Researcher: The target is a YokE-like PH domain-containing protein from a Chloroflexota bacterium, possibly just one domain of it. The site spans helices, strands and loops, and the binder is a 125-residue nanobody.

Target sequence: MPLFIPKQETVIAFFEPLLEHGERIETAFWCEQRLPLWLAYLIDEVPLGDIVFMKIRHRYFACLTDRRLLFMGSSGMHNPIPAKLRYYPRASVSCKQFTNWFGGHVSMDLLIDGQLQRYRVPRSQINQARPCKSLDGQPGPGGPPTGVGQVAPPLT

Starting nanobody: QVQLVESGGGSVQAGGSLRLSCAASGQTSRIDQLGWFRQAPGKEREGVAALRKSSGTTYYADSVKGRFTVSLDNAKNTVYLQMNSLKPEDTALYYCAADVKYYYGSDYYNDDEYWGQGTQVTVSA

Predicted structure:
């Protein structure tokens, strides 16, 4: 029973087979996607609603490269779920909020193709996630994704 | 749903003091932390001080330790920031914020954040 998030080197290794030729990893970390606000309101309105929605948790390994931001699904035991892969060109991503709560976590809000995606980064992962703070909708140093050398494209 | 209203901002000379207040209302029972953030023009928003409601534990940015004190009046759901020995570099728009967490037993499953409108603090040399 793994109680700890894998070391960064291990998380990086989950993404290496997915890289395009010449693509370089800048960082990798674990995070959890926060539920939509309307679900939080629903939980407050129904008895035992929190039991029902506790199981709707979206956990990810995240990887920022010089071209893309990638998310790979994570089980509650921190095992990778390669079938749950999403990625976005860096030009599609801007960080709208990167709020470090003392003694806790970072709230990371990313605007991706006009849609807000809200993430929670646990305390142990904050330093690894910090490069995402600079995402501003510009292409990365490696330019746009090329598709060359990638093992398989994810479902969109 | 939490509403936060700041007050107490103003202008003061270096070395002076101000006390900021932030009244929380609405569904305040799920608040995990209440805190103060600030943003100077052209700079990123930074954490100043926070208080975990359940334990009373306080946290401070290194730049304000020993000068600022955060406290909570549980009866009024009001967090305070006492700012002493103010410096020109403390000039900023100060925001109150609440970190609201949703738990099933001891297990986290969601969170949200609520922000006040901000109150201006100006410290002249």
């Amino acid at each position: 029973m793994p109680l700890f998030i894998p070391k960064q080197e291990t998380v990086i290794a989950f993404f290496e087979p997915l890289l395009e030729h010449g693509e370089r990893i800048e960082t990798a970390f674990w995070c959890e996607q926060r539920l939509p606000l309307w679900l939080a309101y629903l939980i407050d309105e129904v008895p035992l609603g929190d039991i029902v929605f506790m199981k709707i948790r979206h956990r990810y390994f995240a990887c920022l490269t010089d071209r893309r931001l990638l998310f790979m699904g994570s089980s509650g035991m921190h095992n990778p779920i390669p079938a749950k892969l999403r990625y976005y060109p860096r030009a599609s991503v801007s960080c709208k909020q990167f709020t470090n709560w003392f003694g806790g976590h970072v709230s990371m809000d990313l605007l991706i193709d006009g849609q807000l995606q809200r993430y929670r980064v646990p305390r142990s992962q904050i330093n690894q996630a910090r490069p995402c703070k600079s995402l501003d909708g510009q292409p990365g140093p490696g330019g746009p994704p090329t598709g060359v050398g990638q093992v398989a494209p994810p479902l969109t | 749903q939490v509403q936060l209203v700041e007050s107490g901002g103003g202008s003061v000379q270096a070395g002076g003091s101000l006390r900021l207040s932030c009244a929380a209302s609405g569904q305040t029972s799920r608040i995990d932390q209440l805190g103060w953030f600030r943003q100077a023009p052209g700079k990123e928003r930074e954490g100043v001080a926070a208080l975990r409601k359940s334990s009373g534990t306080t946290y401070y940015a290194d730049s304000v330790k020993g000068r600022f004190t955060v406290s909570l009046d549980n009866a009024k759901n009001t967090v305070y920031l006492q700012m002493n020995s103010l410096k020109p570099e403390d000039t900023a728009l100060y925001y109150c914020a609440a970190d609201v967490k949703y738990y099933y037993g001891s297990d986290y499953y969601n969170d949200d954040e609520y922000w006040g409108q901000g109150t201006q603090v100006t410290v002249s040399a």

How do they meet?

Modeller: Every structure and binding outcome here is computed, not measured. Numbering is sequential along each chain, not by an antibody scheme. The binder's CDR3 loop makes most of the contacts, with acidic residues facing target Arg34, Arg118 and Arg120, and tyrosines lying against target helices. Its CDR1, CDR2 and framework help surround target Trp101 and Phe102.

Researcher: Each variant is compared with the parent, the best design so far. Predict the consequence of the CDR3 edit Glu113Asp for target engagement.

Modeller: Probably stronger engagement. Glu113 hydrogen-bonds to target Gln97, Trp101 and Ser107. Aspartate keeps the last two bonds, rests against Trp101 and adds a salt bridge to target Arg34. The shorter side chain seems to place its charge better, and this variant becomes the parent.

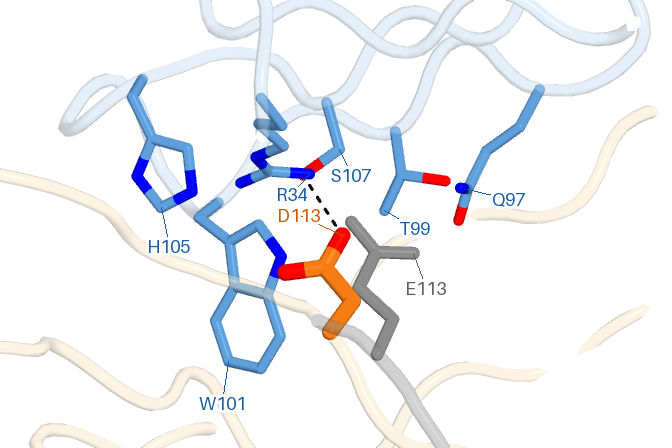
Glu113Asp near target Arg34, Trp101 and Ser107, with the old side chain gray, the new one orange and target residues blue. In every panel, a dashed line is a polar contact in that particular model; a bond that most other predictions lack is treated as absent in the text.

Researcher: Can Tyr109Lys with Asp113Asn, both in CDR3, be regarded as beneficial?

Modeller: No, the pair is predicted to be detrimental. Tyr109 touches target Ile43, Phe53 and Met54 and hydrogen-bonds to Asp50, whereas lysine retains only Phe53. Uncharged Asn113 loses the salt bridge to target Arg34 and the hydrogen bond to Trp101. Either edit could be responsible.

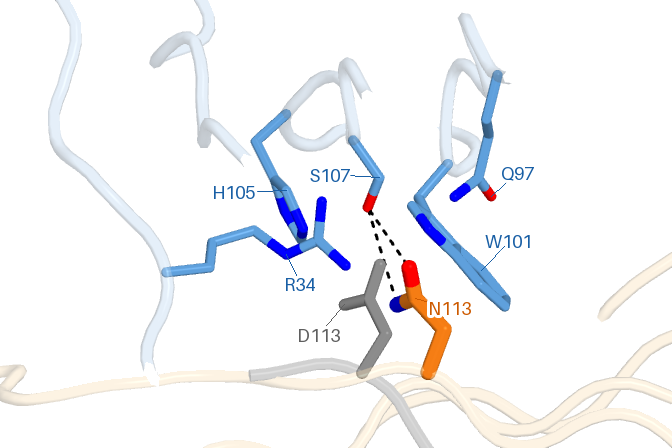
Asp113Asn beside target Arg34, Trp101 and Ser107.

Researcher: After Tyr109Val alone, does the binder attach better?

Modeller: No, it is expected to attach about as before, so the parent stays. Valine also keeps only target Phe53. The tyrosine's other contacts thus look dispensable here, which casts suspicion on Asn113 in the previous pair, though lysine's charge may have its own cost.

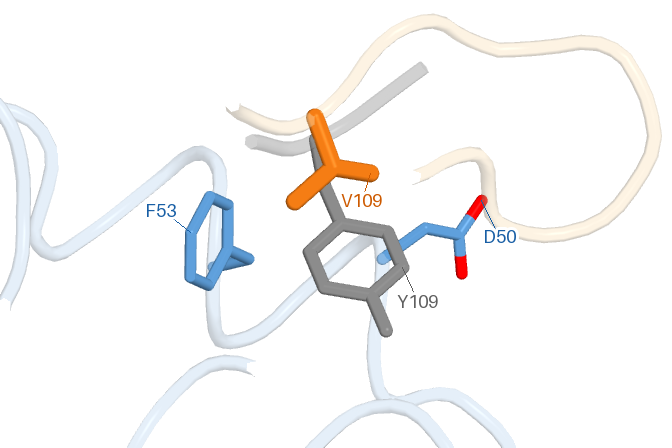
Tyr109Val near target Asp50 and Phe53, with the old binder laid onto the new pose.

Researcher: What does Lys101Asn, in CDR3, do to engagement?

Modeller: Probably much weaker engagement. Lys101 sits near the like charge of target Arg120, so a neutral replacement might seem helpful, yet the variant has no reliable placement on the target. The contacts do not explain why.

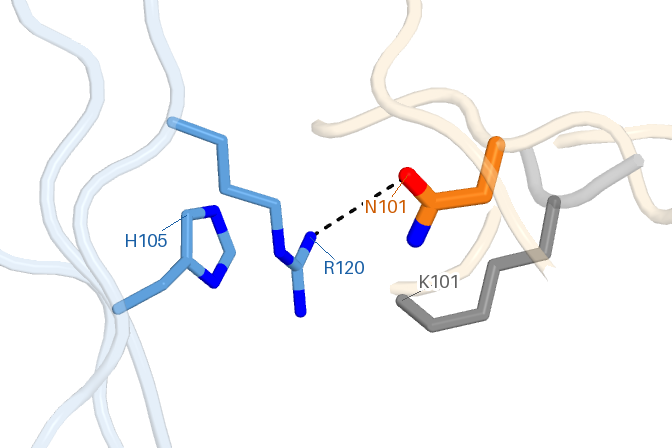
Lys101Asn with target His105 and Arg120.

Researcher: Is Asp112His, also in CDR3, beneficial?

Modeller: Yes, it is predicted to help, and it is carried forward. Aspartate's salt bridge to target Arg118 gives way to a ring lying against both Arg118 and Leu37. Binder Gln33 also gains a hydrogen bond to the backbone of target Phe102. Packing appears to serve this spot better than charge.

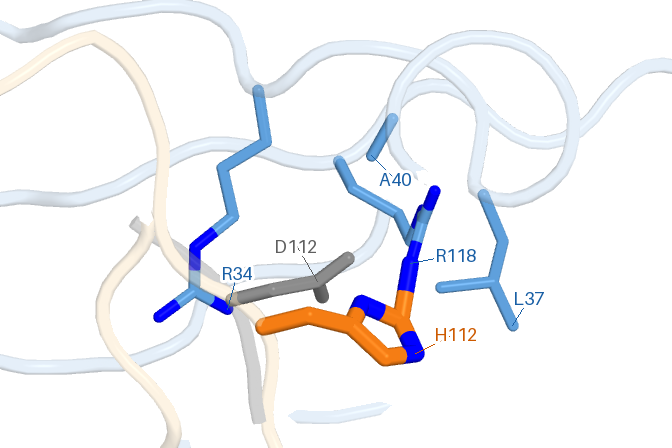
Asp112His among target Arg34, Leu37 and Arg118.

Researcher: With Tyr104Met and Tyr108Ser in CDR3, does it attach better?

Modeller: No, it is modelled to attach less well. Tyr104 only grazes target Asp50, and methionine finds a contact with target Met54. But Ser108 hardly reaches target Arg57, where the tyrosine rested, and binder Tyr109 loses target Phe53. Lost aromatic surface may be the cost, though neither edit is isolated.

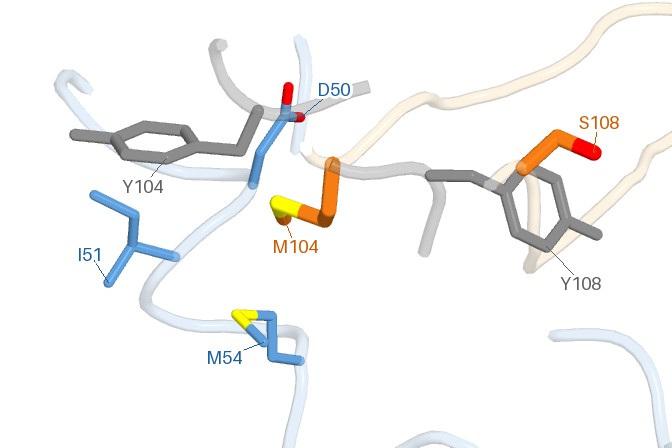
The Tyr104Met and Tyr108Ser variant near target Asp50, Ile51 and Met54, with the old binder laid onto the new pose.

Researcher: Predict the consequence of Asp113Ser.

Modeller: Probably far weaker engagement. In this parent, Asp113 pairs with target Arg34, hydrogen-bonds to Gln97 and Ser107, and touches Trp101. Serine manages just a hydrogen bond to Trp101. A small hydroxyl apparently cannot replace a charged group that serves several partners at once.

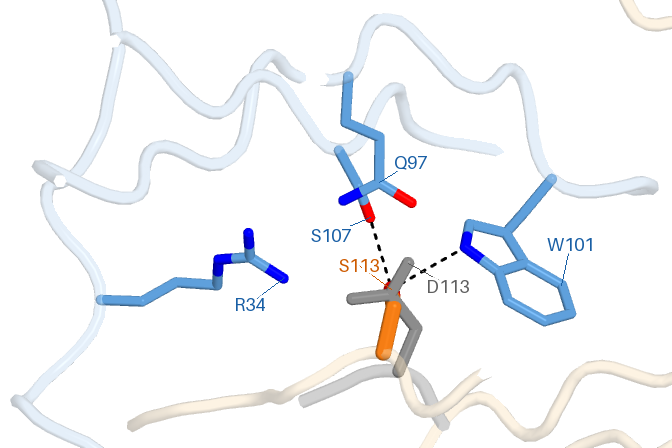
Asp113Ser with target Arg34, Gln97, Trp101 and Ser107.

Researcher: Can Asp113Ile be regarded as beneficial?

Modeller: No, it is predicted to be highly detrimental, with no convincing bound arrangement. Isoleucine's side chain can form neither the salt bridge nor the hydrogen bonds, and it would probably crowd the target's polar groups with hydrocarbon.

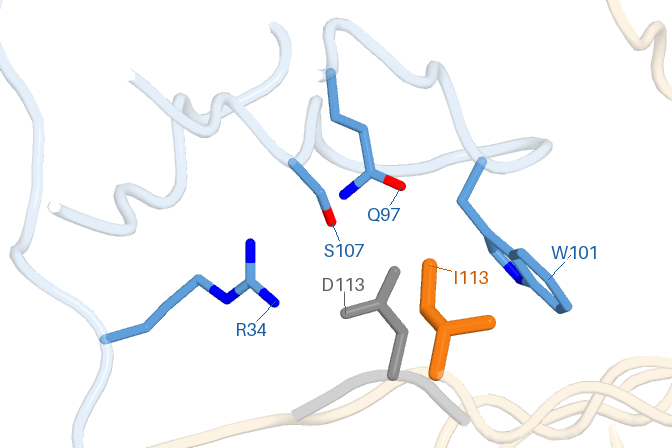
Asp113Ile with target Arg34, Gln97, Trp101 and Ser107.

Researcher: Does the binder attach better after the CDR3 edit Asp111Glu?

Modeller: No, weaker attachment is expected. Asp111 forms salt bridges to both target Arg34 and Arg120. Glutamate keeps the Arg120 bridge and a backbone hydrogen bond to Arg34, but loses the Arg34 bridge. Its extra carbon seems to spoil the fit between the two arginines.

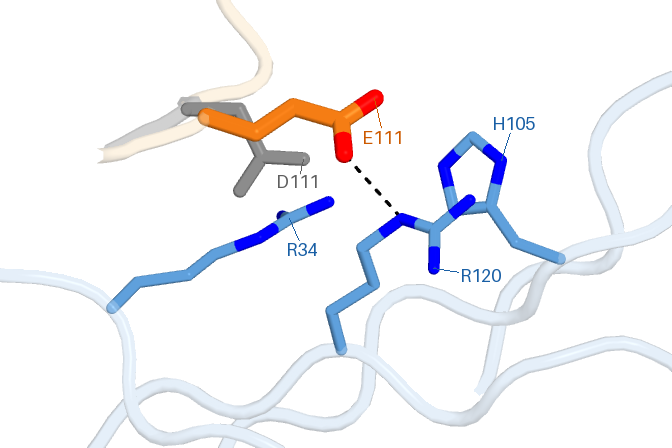
Asp111Glu near target Arg34, His105 and Arg120.

Researcher: What follows from Gln33His, in CDR1?

Modeller: Probably no change in engagement, and the parent is kept. Glutamine lies against target Trp101 and hydrogen-bonds to the Phe102 backbone, while histidine merely brushes Trp101. Binder Trp115 picks up a contact with target Gln97. Either that compensates or the glutamine's contacts matter little.

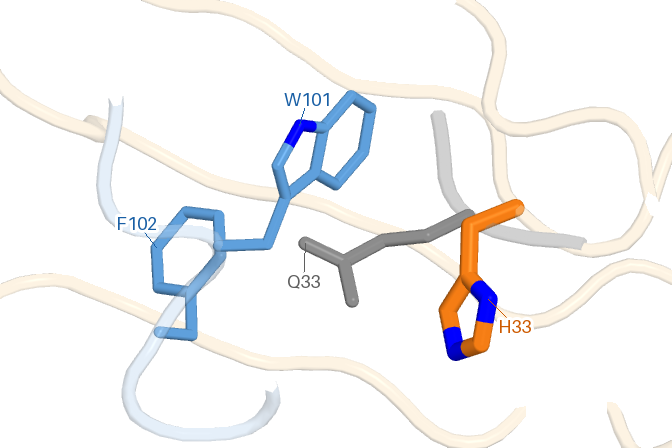
Gln33His beside target Trp101 and Phe102.

Researcher: Is Tyr108Phe together with Asp113Thr beneficial?

Modeller: No, the prediction is unfavorable. Phe108 trades side-chain contact with target Arg57 for a backbone hydrogen bond to it, and leans on Arg120. Thr113 touches and hydrogen-bonds to target Trp101 but loses Arg34, Gln97 and Ser107. That echoes the serine variant, although the two edits cannot be separated here.

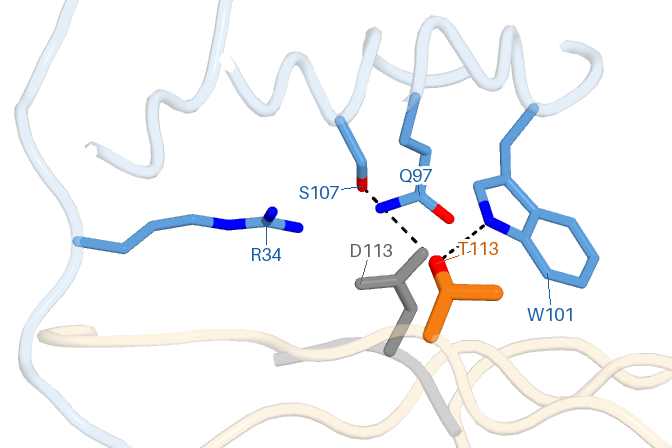
Asp113Thr with target Arg34, Gln97, Trp101 and Ser107.

Researcher: After Asp111Met and Asp113Glu, does it attach better?

Modeller: No, it is predicted to attach less well. Met111 gives up the salt bridges to target Arg34 and Arg120, and binder Asp99 pairs with those arginines instead. Glu113 does reach Arg34 this time. Both edits may contribute, since one removes a charge and the other reverses an earlier gain.

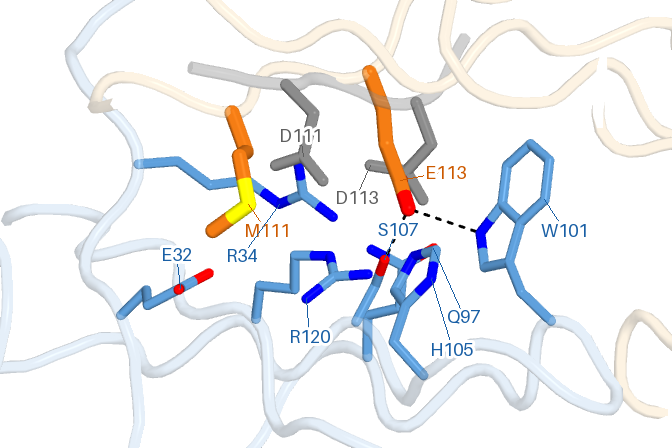
Asp113Glu and Asp111Met near target Arg34, Trp101 and Arg120.

Researcher: Predict the effect of Ala98Pro with Asp111Glu, both in CDR3.

Modeller: Probably much weaker engagement. Position 98 makes little contact with target Trp101 either way, but the binder shifts. Glu111 pairs with target Arg34 and loses Arg120, and binder Asn110 lets go of target Leu35. The drop exceeds that of Asp111Glu alone, suggesting that proline's rigid backbone distorts the base of the loop.

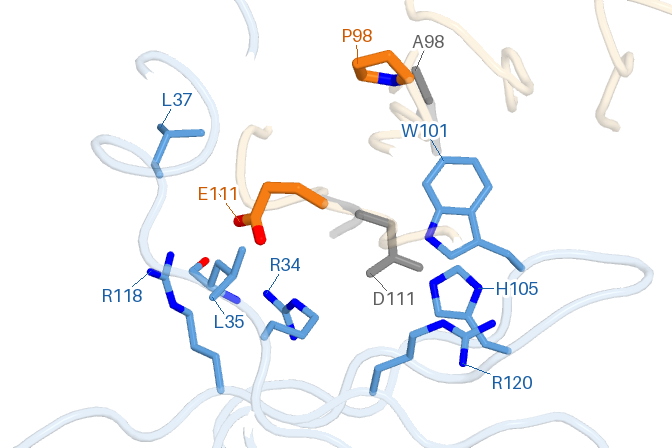
Asp111Glu and Ala98Pro near target Arg34, Trp101 and Arg120.

Researcher: Can Gln33Tyr with the CDR3 edit Tyr114Phe be regarded as beneficial?

Modeller: Yes, a benefit is predicted, and both pass into the parent. Tyr33 stays against target Trp101 without glutamine's hydrogen bond to Phe102. Tyr114 only skims target Leu37 and Tyr41, whereas phenylalanine settles on Leu37. Binder Phe37 also gains target Phe102. Better nonpolar packing is plausible, but neither edit can take sole credit.

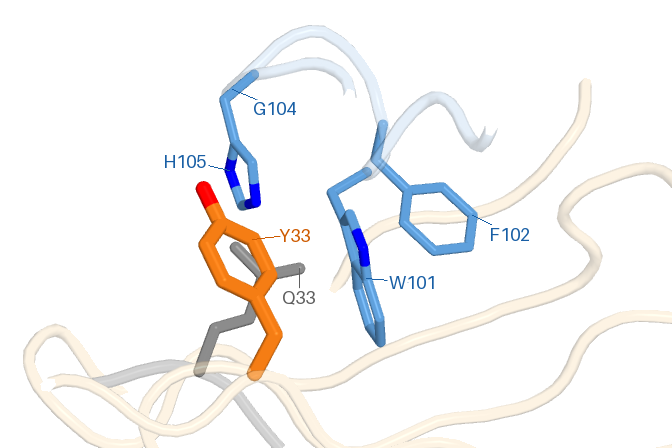
Gln33Tyr beside target Trp101, Phe102 and His105.

Researcher: Does Asp99Phe, in CDR3, make it attach better?

Modeller: No, modelled attachment is about as before, and the parent is unchanged. Both side chains rest on target Trp101 and His105, and a new hydrogen bond from binder Arg45 to target Thr99 brings no clear gain. This position seems not to need its charge.

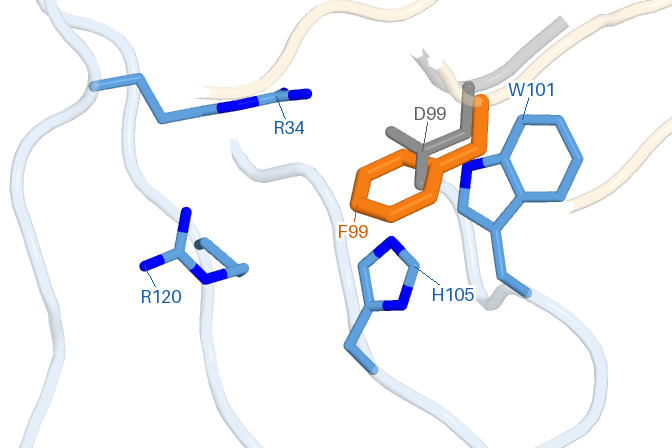
Asp99Phe among target Arg34, Trp101, His105 and Arg120.

Researcher: And the consequence of Asp99Phe combined with Lys101Val?

Modeller: Probably stronger engagement, making this the parent. Phe99 stays on target Trp101, while Val101 has no lasting target contact. The binder repositions: its Arg30 switches from target Asp44 to Glu45, its framework Gln39 and Glu44 gain target Gln97 and Phe98, and its Tyr33 and Tyr59 lose their contacts.

Since Asp99Phe alone is neutral, valine makes the difference, at least alongside Phe99. Removing the repulsion from target Arg120 cannot be the whole reason, because asparagine removes it too. Branched, nonpolar valine may favor a different loop shape.

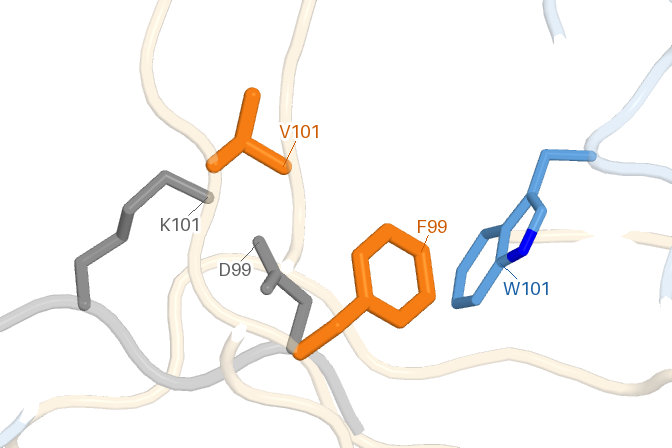
Asp99Phe and Lys101Val near target Trp101, with the old binder laid onto the new pose.

Researcher: Is Phe99Ile with Tyr108Asp beneficial?

Modeller: No, it is predicted to be strongly detrimental. Ile99 keeps target Trp101 and adds His105. In this parent, Tyr108 lies on target His105 and hydrogen-bonds with Trp101 and Arg120, whereas aspartate pairs with Arg57 instead. The binder moves again, losing the new contacts of its Arg30, Gln39 and Glu44. Tyr108 may anchor the parent's arrangement, though Ile99 could share the blame.

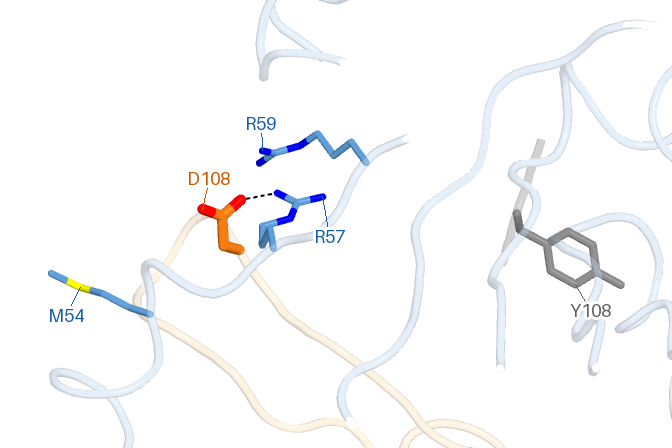
Tyr108Asp near target Met54, Arg57 and Arg59, with the old binder laid onto the new pose.

Researcher: Which design comes out best overall?

Modeller: The one carrying Gln33Tyr, Asp99Phe, Lys101Val, Asp112His, Glu113Asp and Tyr114Phe. It is predicted to engage far better than the start, with a confidently modelled interface.

Final nanobody: QVQLVESGGGSVQAGGSLRLSCAASGQTSRIDYLGWFRQAPGKEREGVAALRKSSGTTYYADSVKGRFTVSLDNAKNTVYLQMNSLKPEDTALYYCAAFVVYYYGSDYYNDHDFWGQGTQVTVSA

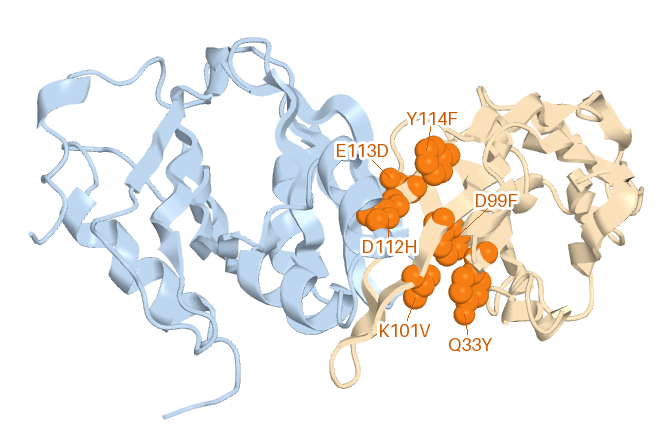
The whole final complex, with the target pale blue, the binder pale orange and side chains that differ from the start as orange spheres.

Researcher: What does this target want from a binder?

Modeller: The predictions favor short acidic side chains facing its arginines. In the final design, binder Asp113 pairs with target Arg34 and Arg118, and Asp111 with Arg34 and Arg57. Every variant that replaces either aspartate fares worse. Acid is not preferred everywhere, however: histidine does better at binder position 112.

They also favor aromatic cover around target Trp101, Phe102 and His105, supplied by binder Phe37, Phe99, Tyr108 and Trp115. Binder Tyr102, Tyr104 and Tyr109 meet the helices, while framework residues 44, 45 and 47 hydrogen-bond along the target strand from Phe98 to Asn100. Valine is favored at binder position 101 when Phe99 is present, and positions 33 and 109 tolerate some change in earlier parents.

The predictions argue against neutral or longer side chains at binder positions 111 and 113, asparagine at 101, and probably proline at 98 or a small polar residue at 108.